Scientist: The nanobody covers a patch of strands, adjoining loops and helices on an archaeal type II toxin-antitoxin system RelE/ParE family toxin, a surface that mixes charged and hydrophobic side chains.

The target sequence is: MFEFDLSDKFRKTLIKLSKKDPIIARAINRKIKEIINRSEEEIHIYKNLMHGLKNLKRVHITEWLIMTFEVDLENKIILFTNIASRDDVYKRK

The starting nanobody is: QVQLVESGGALVQPGGSLRLSCAASGFTVGLHLVRWYRQAPGKEREWVAGMNGLFGTISYEDSVKGRFTISRDDARNTVYLQMNSLKPEDTAVYYCNVLKDKLYWGQGTQVTVSS

Modelled complex:
């Protein structure tokens, strides 16, 4: 359905997690497959990371770990941007 | 600095063949999603083909399927679009892009299919 890629930040985190916690790394990979196989209509089921950020979505991998991604409907692509704890993802700067 | 430079566009007869090149610098083409788009005069840019080398996926727009082949040369850090059985409808400026941390576009190369 969607073509996709991983940001540099995402890739670095996933490499680290693959060494430290392979079970979580496999869960992330399964969620990526789920998301990219959604239709353009179905992709809207995912919640925005923040109110008003329409193209930046988030899902939970675990209760404490979040994966974020950007959806570009015009080009029909998804960029997976970050994996971080819930607290870190919502951190104010 | 991420750069993409398309080349190989030319005037060709219907039924002819042409190979476009997308030479990349600032990233490794085999590790990223690289796509070909085209834009005919007065029309919107449309997707043609995509390759994600890291995940081994290749896809084509229906009207070019079986006629166009996307490939890459990792030593030259270049993505190719081999276009066979060209039709006047394939006349367009062809662009490549990469999805790295954001979309980066090349300047385009003109393909004209005409008698």
């Amino acid at each position: 359905m969607f073509e996709f890629d991983l940001s540099d930040k995402f890739r670095k985190t996933l490499i680290k997690l693959s060494k430290k916690d392979p079970i979580i790394a496999r869960a992330i990979n399964r969620k990526i497959k789920e998301i990219i196989n959604r239709s353009e209509e179905e992709i809207h089921i995912y919640k925005n990371l923040m109110h008003g950020l329409k193209n930046l979505k988030r899902v939970h991998i675990t209760e404490w770990l979040i994966m974020t991604f950007e959806v570009d409907l015009e080009n029909k692509i998804i960029l997976f941007t970050n994996i971080a704890s819930r607290d870190d993802v919502y951190k104010r700067k | 600095q991420v750069q993409l430079v398309e080349s190989g566009g030319a005037l060709v007869q219907p039924g002819g063949s042409l190979r476009l090149s997308c030479a990349a610098s600032g990233f490794t083409v085999g590790l990223h999603l690289v796509r070909w788009y085209r834009q005919a005069p007065g029309k919107e840019r449309e997707w043609v083909a995509g390759m994600n080398g890291l995940f081994g996926t290749i896809s084509y727009e229906d009207s070019v399927k079986g006629r166009f082949t996307i490939s890459r040369d990792d030593a030259r850090n270049t993505v190719y679009l081999q276009m066979n059985s060209l039709k006047p409808e394939d006349t367009a400026v062809y662009y490549c892009n990469v999805l790295k941390d954001k979309l980066y576009w090349g300047q385009g190369t003109q393909v004209t299919v005409s008698s």

How do they meet?

Colleague: The structures are computed rather than measured, and so is each outcome, which is inferred from how a prediction rates the interface. Numbering is sequential along each chain, not an antibody scheme. The binder's CDR1 lies across target E3, D5 and R11, CDR2 meets F4 and L6, and CDR3 reaches D8, N75, I77 and L79. The best design so far serves as the template for each trial.

Scientist: What does L103Y in the binder's CDR3 do?

Colleague: The modelled interface improves. Leucine rests against target N75 and I77, while tyrosine keeps the I77 contact and hydrogen bonds to D72. Its ring plausibly suits the hydrophobic neighbour while its hydroxyl reaches the acid, although contacts also shift elsewhere. Y103 enters the template.

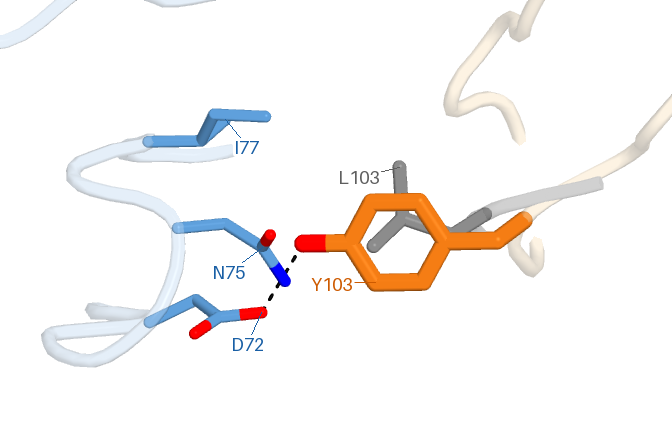
L103Y is shown with the old side chain in gray, the new one in orange, and target D72, N75 and I77 in blue. Only one of the repeated predictions is pictured each time, with dashes for its possible hydrogen bonds; a bond that most other predictions lack is treated as absent in the text.

Scientist: And the same substitution nearby, L99Y?

Colleague: Predicted affinity is far lower. Binder L99 sits against target L79, but the tyrosine variant has no reliable placement, so its contacts cannot explain the result. The ring may be too bulky here, and leucine stays.

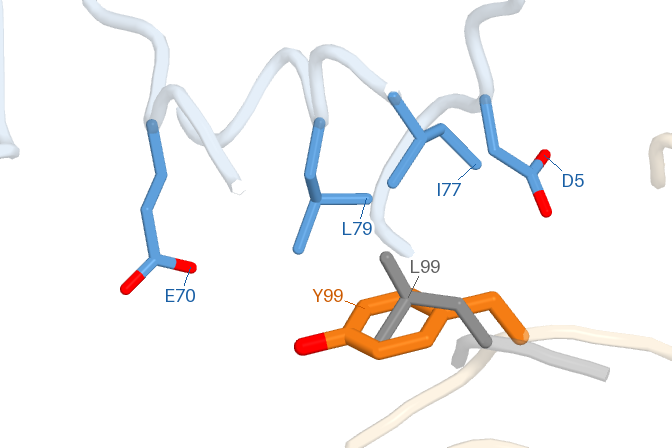
L99Y is shown with target D5, E70, I77 and L79.

Scientist: How about a smaller ring at 103, with Y103H?

Colleague: That is expected to hurt badly. The binding arrangement becomes uncertain. Histidine is shorter and more polar than tyrosine, so it may be unable to cover target I77 while reaching D72. The template keeps Y103.

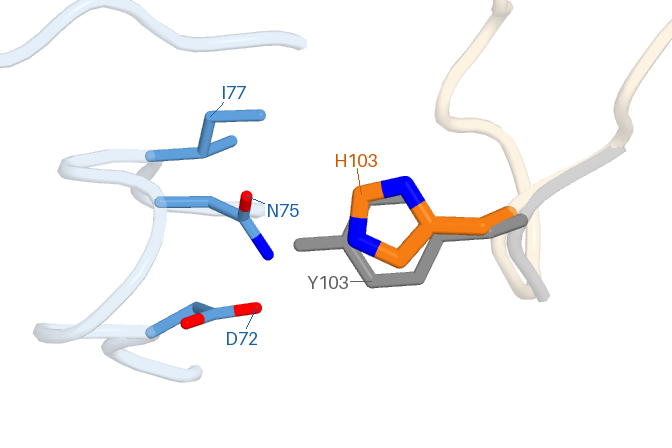
Y103H is laid onto the earlier design's pose beside target D72, N75 and I77.

Scientist: What happens with G50D in CDR2?

Colleague: The modelled interface deteriorates sharply. Binder G50 only grazes target E3, and no dependable arrangement emerges with aspartate. Added bulk and a negative charge near that glutamate are both possible causes. Glycine remains.

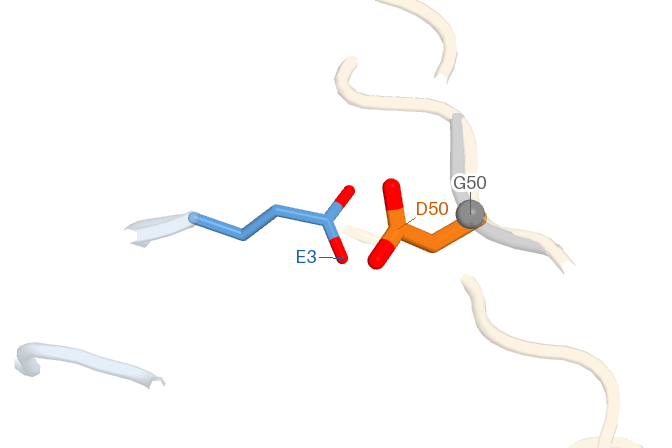
G50D is laid onto the earlier design's pose beside target E3.

Scientist: Further along that loop, what about L54Y?

Colleague: It is expected to enhance affinity. Leucine contacts target L6, whereas tyrosine spreads across F4, L6, L14 and N29 and hydrogen bonds to N29. Binder F55 also gains contacts with target N29 and I32. A ring with a polar tip seems well suited to this largely hydrophobic surface between strand and helices. Y54 joins Y103 in the template.

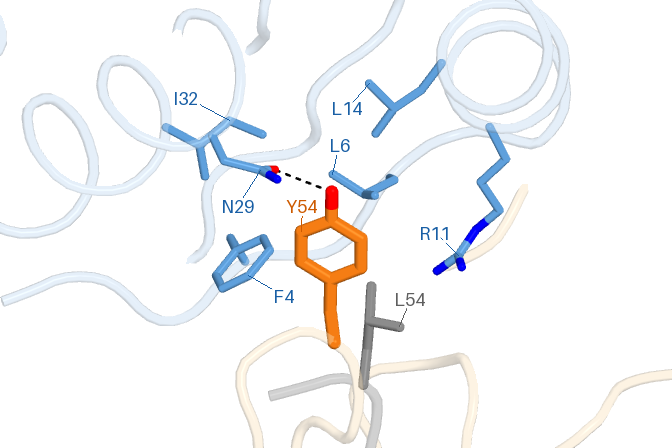
L54Y is shown with target F4, L6, R11, L14, N29 and I32.

Scientist: How does N52H, also in CDR2, fare?

Colleague: It makes a much poorer predicted binder. Binder N52 lies against target F4 and hydrogen bonds to its backbone, while the histidine variant cannot be placed with confidence. A backbone partner offers little freedom of geometry, which a ring may fail to match. N52 stays.

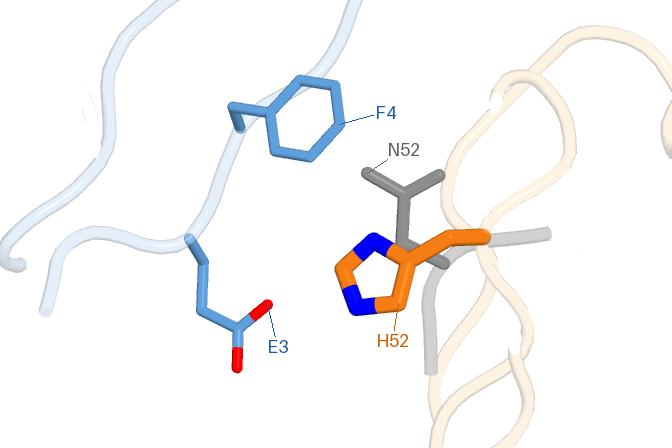
N52H is shown with target E3 and F4.

Scientist: What does L99Y do now that Y54 is present?

Colleague: Predicted affinity is lower. In this template, leucine only brushes target D5, I77 and L79, and tyrosine settles against I77 and L79. Closer contact brings no benefit, and the contacts do not show why. Leucine is retained.

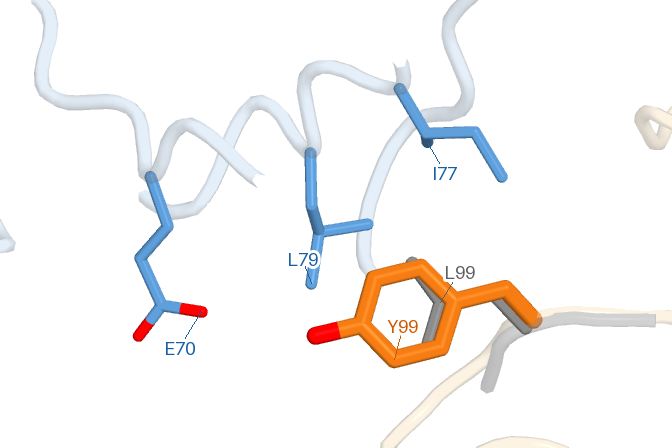
L99Y is shown with target E70, I77 and L79.

Scientist: What if L31G removes a side chain from CDR1?

Colleague: Predicted affinity is essentially unchanged. Both leucine and glycine hydrogen bond to target R11 through the binder's backbone, which probably explains the tolerance. Elsewhere, binder H32 gains contact with R11, and framework Y37 loses its hydrogen bond to target N75. The template keeps L31.

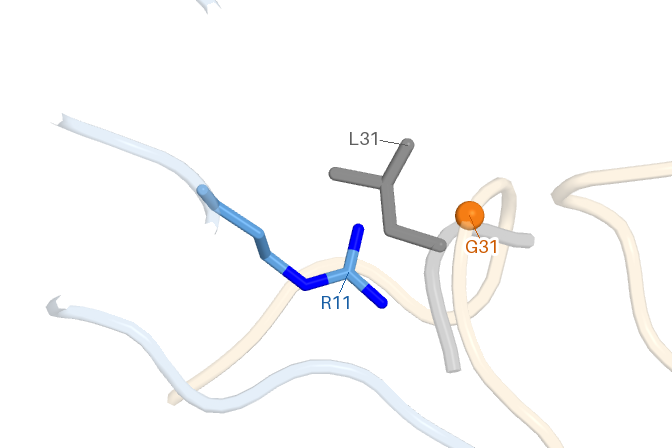
L31G is shown with target R11.

Scientist: And Y103F, which takes away only the hydroxyl?

Colleague: That substitution is expected to reduce affinity. Phenylalanine touches target N75 and I77 but cannot hydrogen bond to D72. Since the ring is preserved, this trial suggests that the hydroxyl itself matters. Tyrosine stays.

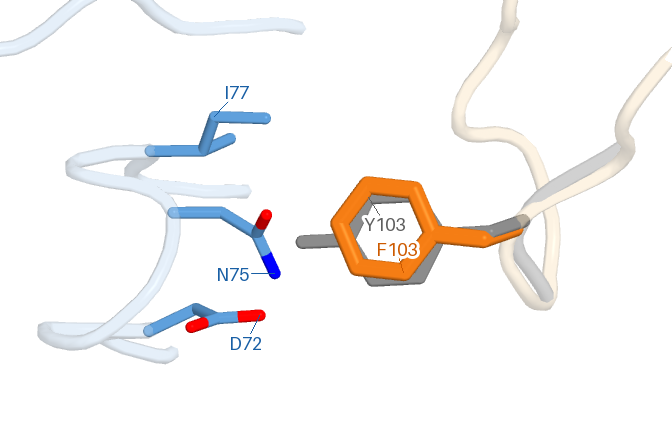
Y103F is shown with target D72, N75 and I77.

Scientist: What comes of M51Y in CDR2?

Colleague: The modelled interface deteriorates. Methionine scarcely reaches target E3, and tyrosine makes no consistent contact with the target, though binder W47 now meets E3. The effect may be indirect, through the shape of the loop. M51 is kept.

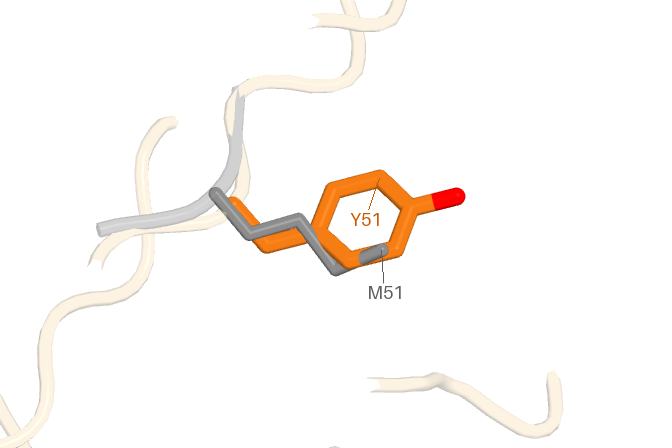
M51Y is shown with no target residue close enough to be drawn.

Scientist: How does a positive charge at 50 behave, with G50K?

Colleague: Predicted affinity is much lower. Where glycine hardly meets target E3, lysine forms a salt bridge with it. However, binder R35 loses its own salt bridge and packing with E3, and binder L33 loses contact with target I77. Lysine appears to displace an existing partner. With both charges faring badly, position 50 probably has little room for a side chain, and it remains glycine.

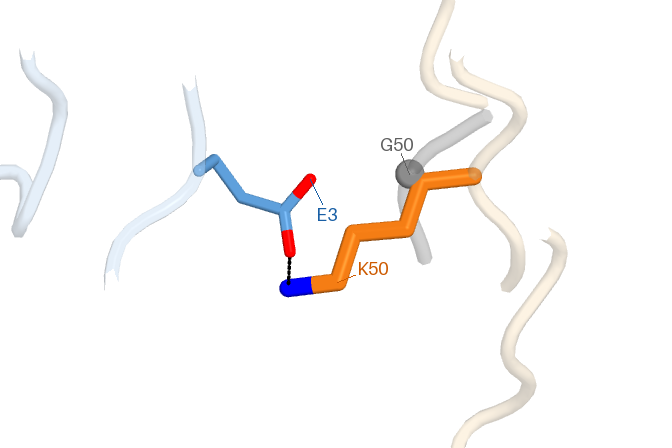
G50K is shown with target E3.

Scientist: What about a larger ring in CDR3, Y103W?

Colleague: This is a poorer predicted binder. Like phenylalanine, tryptophan lies against target N75 and I77 without tyrosine's hydrogen bond to D72. Extra aromatic surface apparently does not compensate, so the template is unchanged.

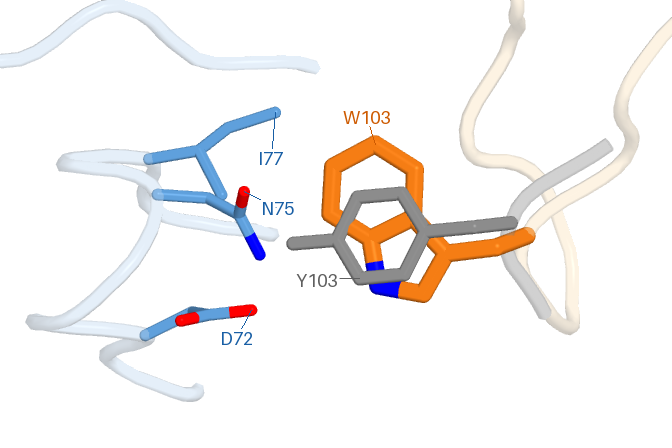
Y103W is shown with target D72, N75 and I77.

Scientist: Back in CDR1, what does H32R do?

Colleague: Predicted affinity is higher. Histidine touches and hydrogen bonds to target D5, while arginine forms salt bridges with both D5 and D8. It also lies against target R11, bringing like charges close, but pairing a long, positive side chain with those acids seems to outweigh the repulsion. R32 is carried forward with Y54 and Y103.

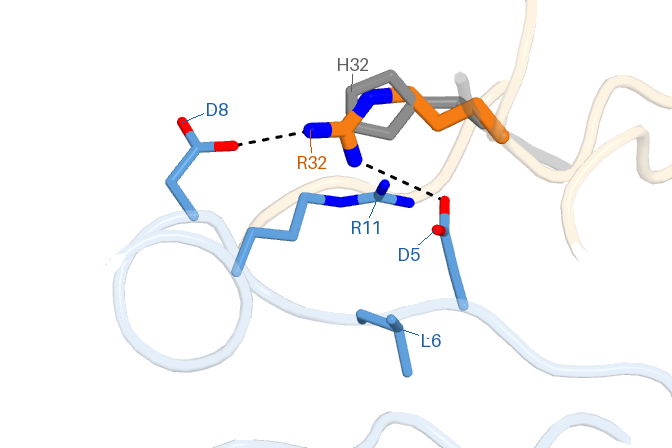
H32R is shown with target D5, L6, D8 and R11.

Scientist: And L99Y on this template?

Colleague: It is expected to reduce affinity greatly. Leucine and tyrosine both contact target L79, so the contacts leave the drop unexplained. Tyrosine fares worse on each template tested, which suggests a poor fit at this position. L99 stays.

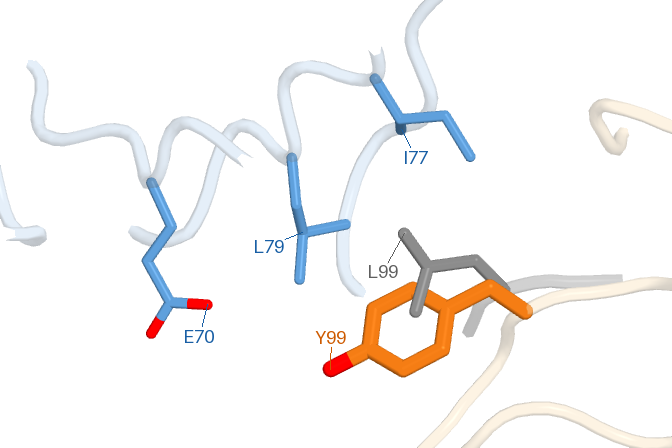
L99Y is shown beside target E70, I77 and L79.

Scientist: What if Y103L restores the starting residue?

Colleague: The modelled interface deteriorates markedly. Leucine touches target N75 and I77, and the hydrogen bond to D72 disappears. Binder R32 also loses its salt bridge to target D5, and binder L33 and R35 lose contact with I77, although L99 gains contact with D5. Tyrosine may therefore help seat CDR1 as well as its own loop, and it is retained.

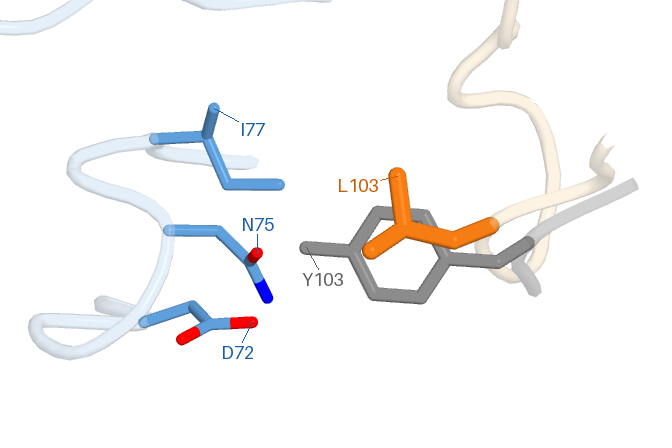
Y103L is shown with target D72, N75 and I77.

Scientist: How does N52D, swapping an amide for an acid in CDR2, turn out?

Colleague: It is a far poorer predicted binder. Aspartate still touches target F4 but loses the hydrogen bond to its backbone, and binder F55 loses contact with target I36. Asparagine's side chain can donate a hydrogen bond, which charged aspartate's cannot. Together with the histidine trial, this points to a need for a donor of a particular shape. N52 remains.

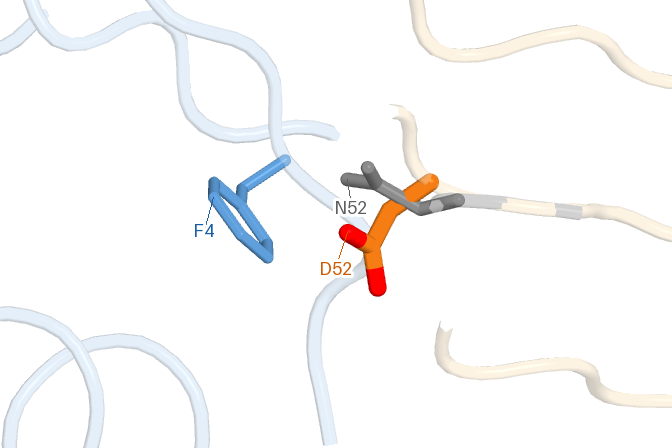
N52D is shown with target F4.

Scientist: Which design comes out best overall?

Colleague: The one carrying H32R/L54Y/L103Y. It is a far better predicted binder than the starting nanobody, with moderate confidence in its modelled interface.

Its sequence is: QVQLVESGGALVQPGGSLRLSCAASGFTVGLRLVRWYRQAPGKEREWVAGMNGYFGTISYEDSVKGRFTISRDDARNTVYLQMNSLKPEDTAVYYCNVLKDKYYWGQGTQVTVSS

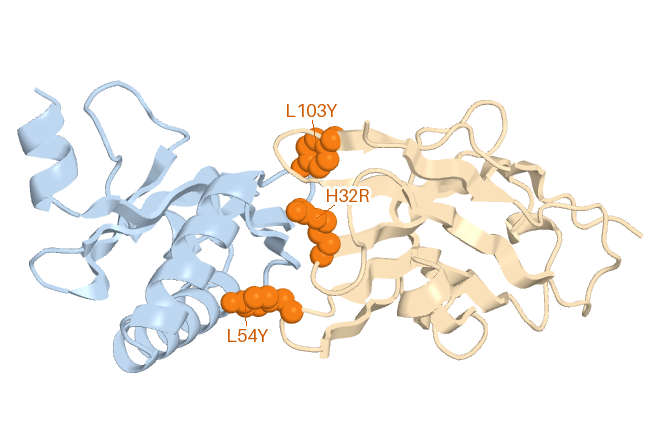
The whole final complex is shown with the target in pale blue, the binder in pale orange, and the H32R/L54Y/L103Y side chains as orange spheres.

Scientist: So what does this target want from a binder?

Colleague: The predictions favor positive side chains facing its acids: binder R32 with target D5 and D8, alongside the unvaried R35 with E3 and K100 with D8. They favor tyrosine where hydrophobic surface borders a polar partner, with binder Y54 covering target F4 and L6 while bonding to N29, and Y103 covering I77 while bonding to D72. Binder L33 and F55 add hydrophobic packing, and N52 supplies a compact amide for the target's F4 backbone. Position 31 bonds through its own backbone and tolerates glycine.

They disfavor charged side chains in place of binder G50, tyrosine at 51 or 99, histidine or aspartate at 52, and replacements at 103 that give up the bond to target D72. A new contact is not expected to help when it comes at the cost of an established salt bridge and the packing around it.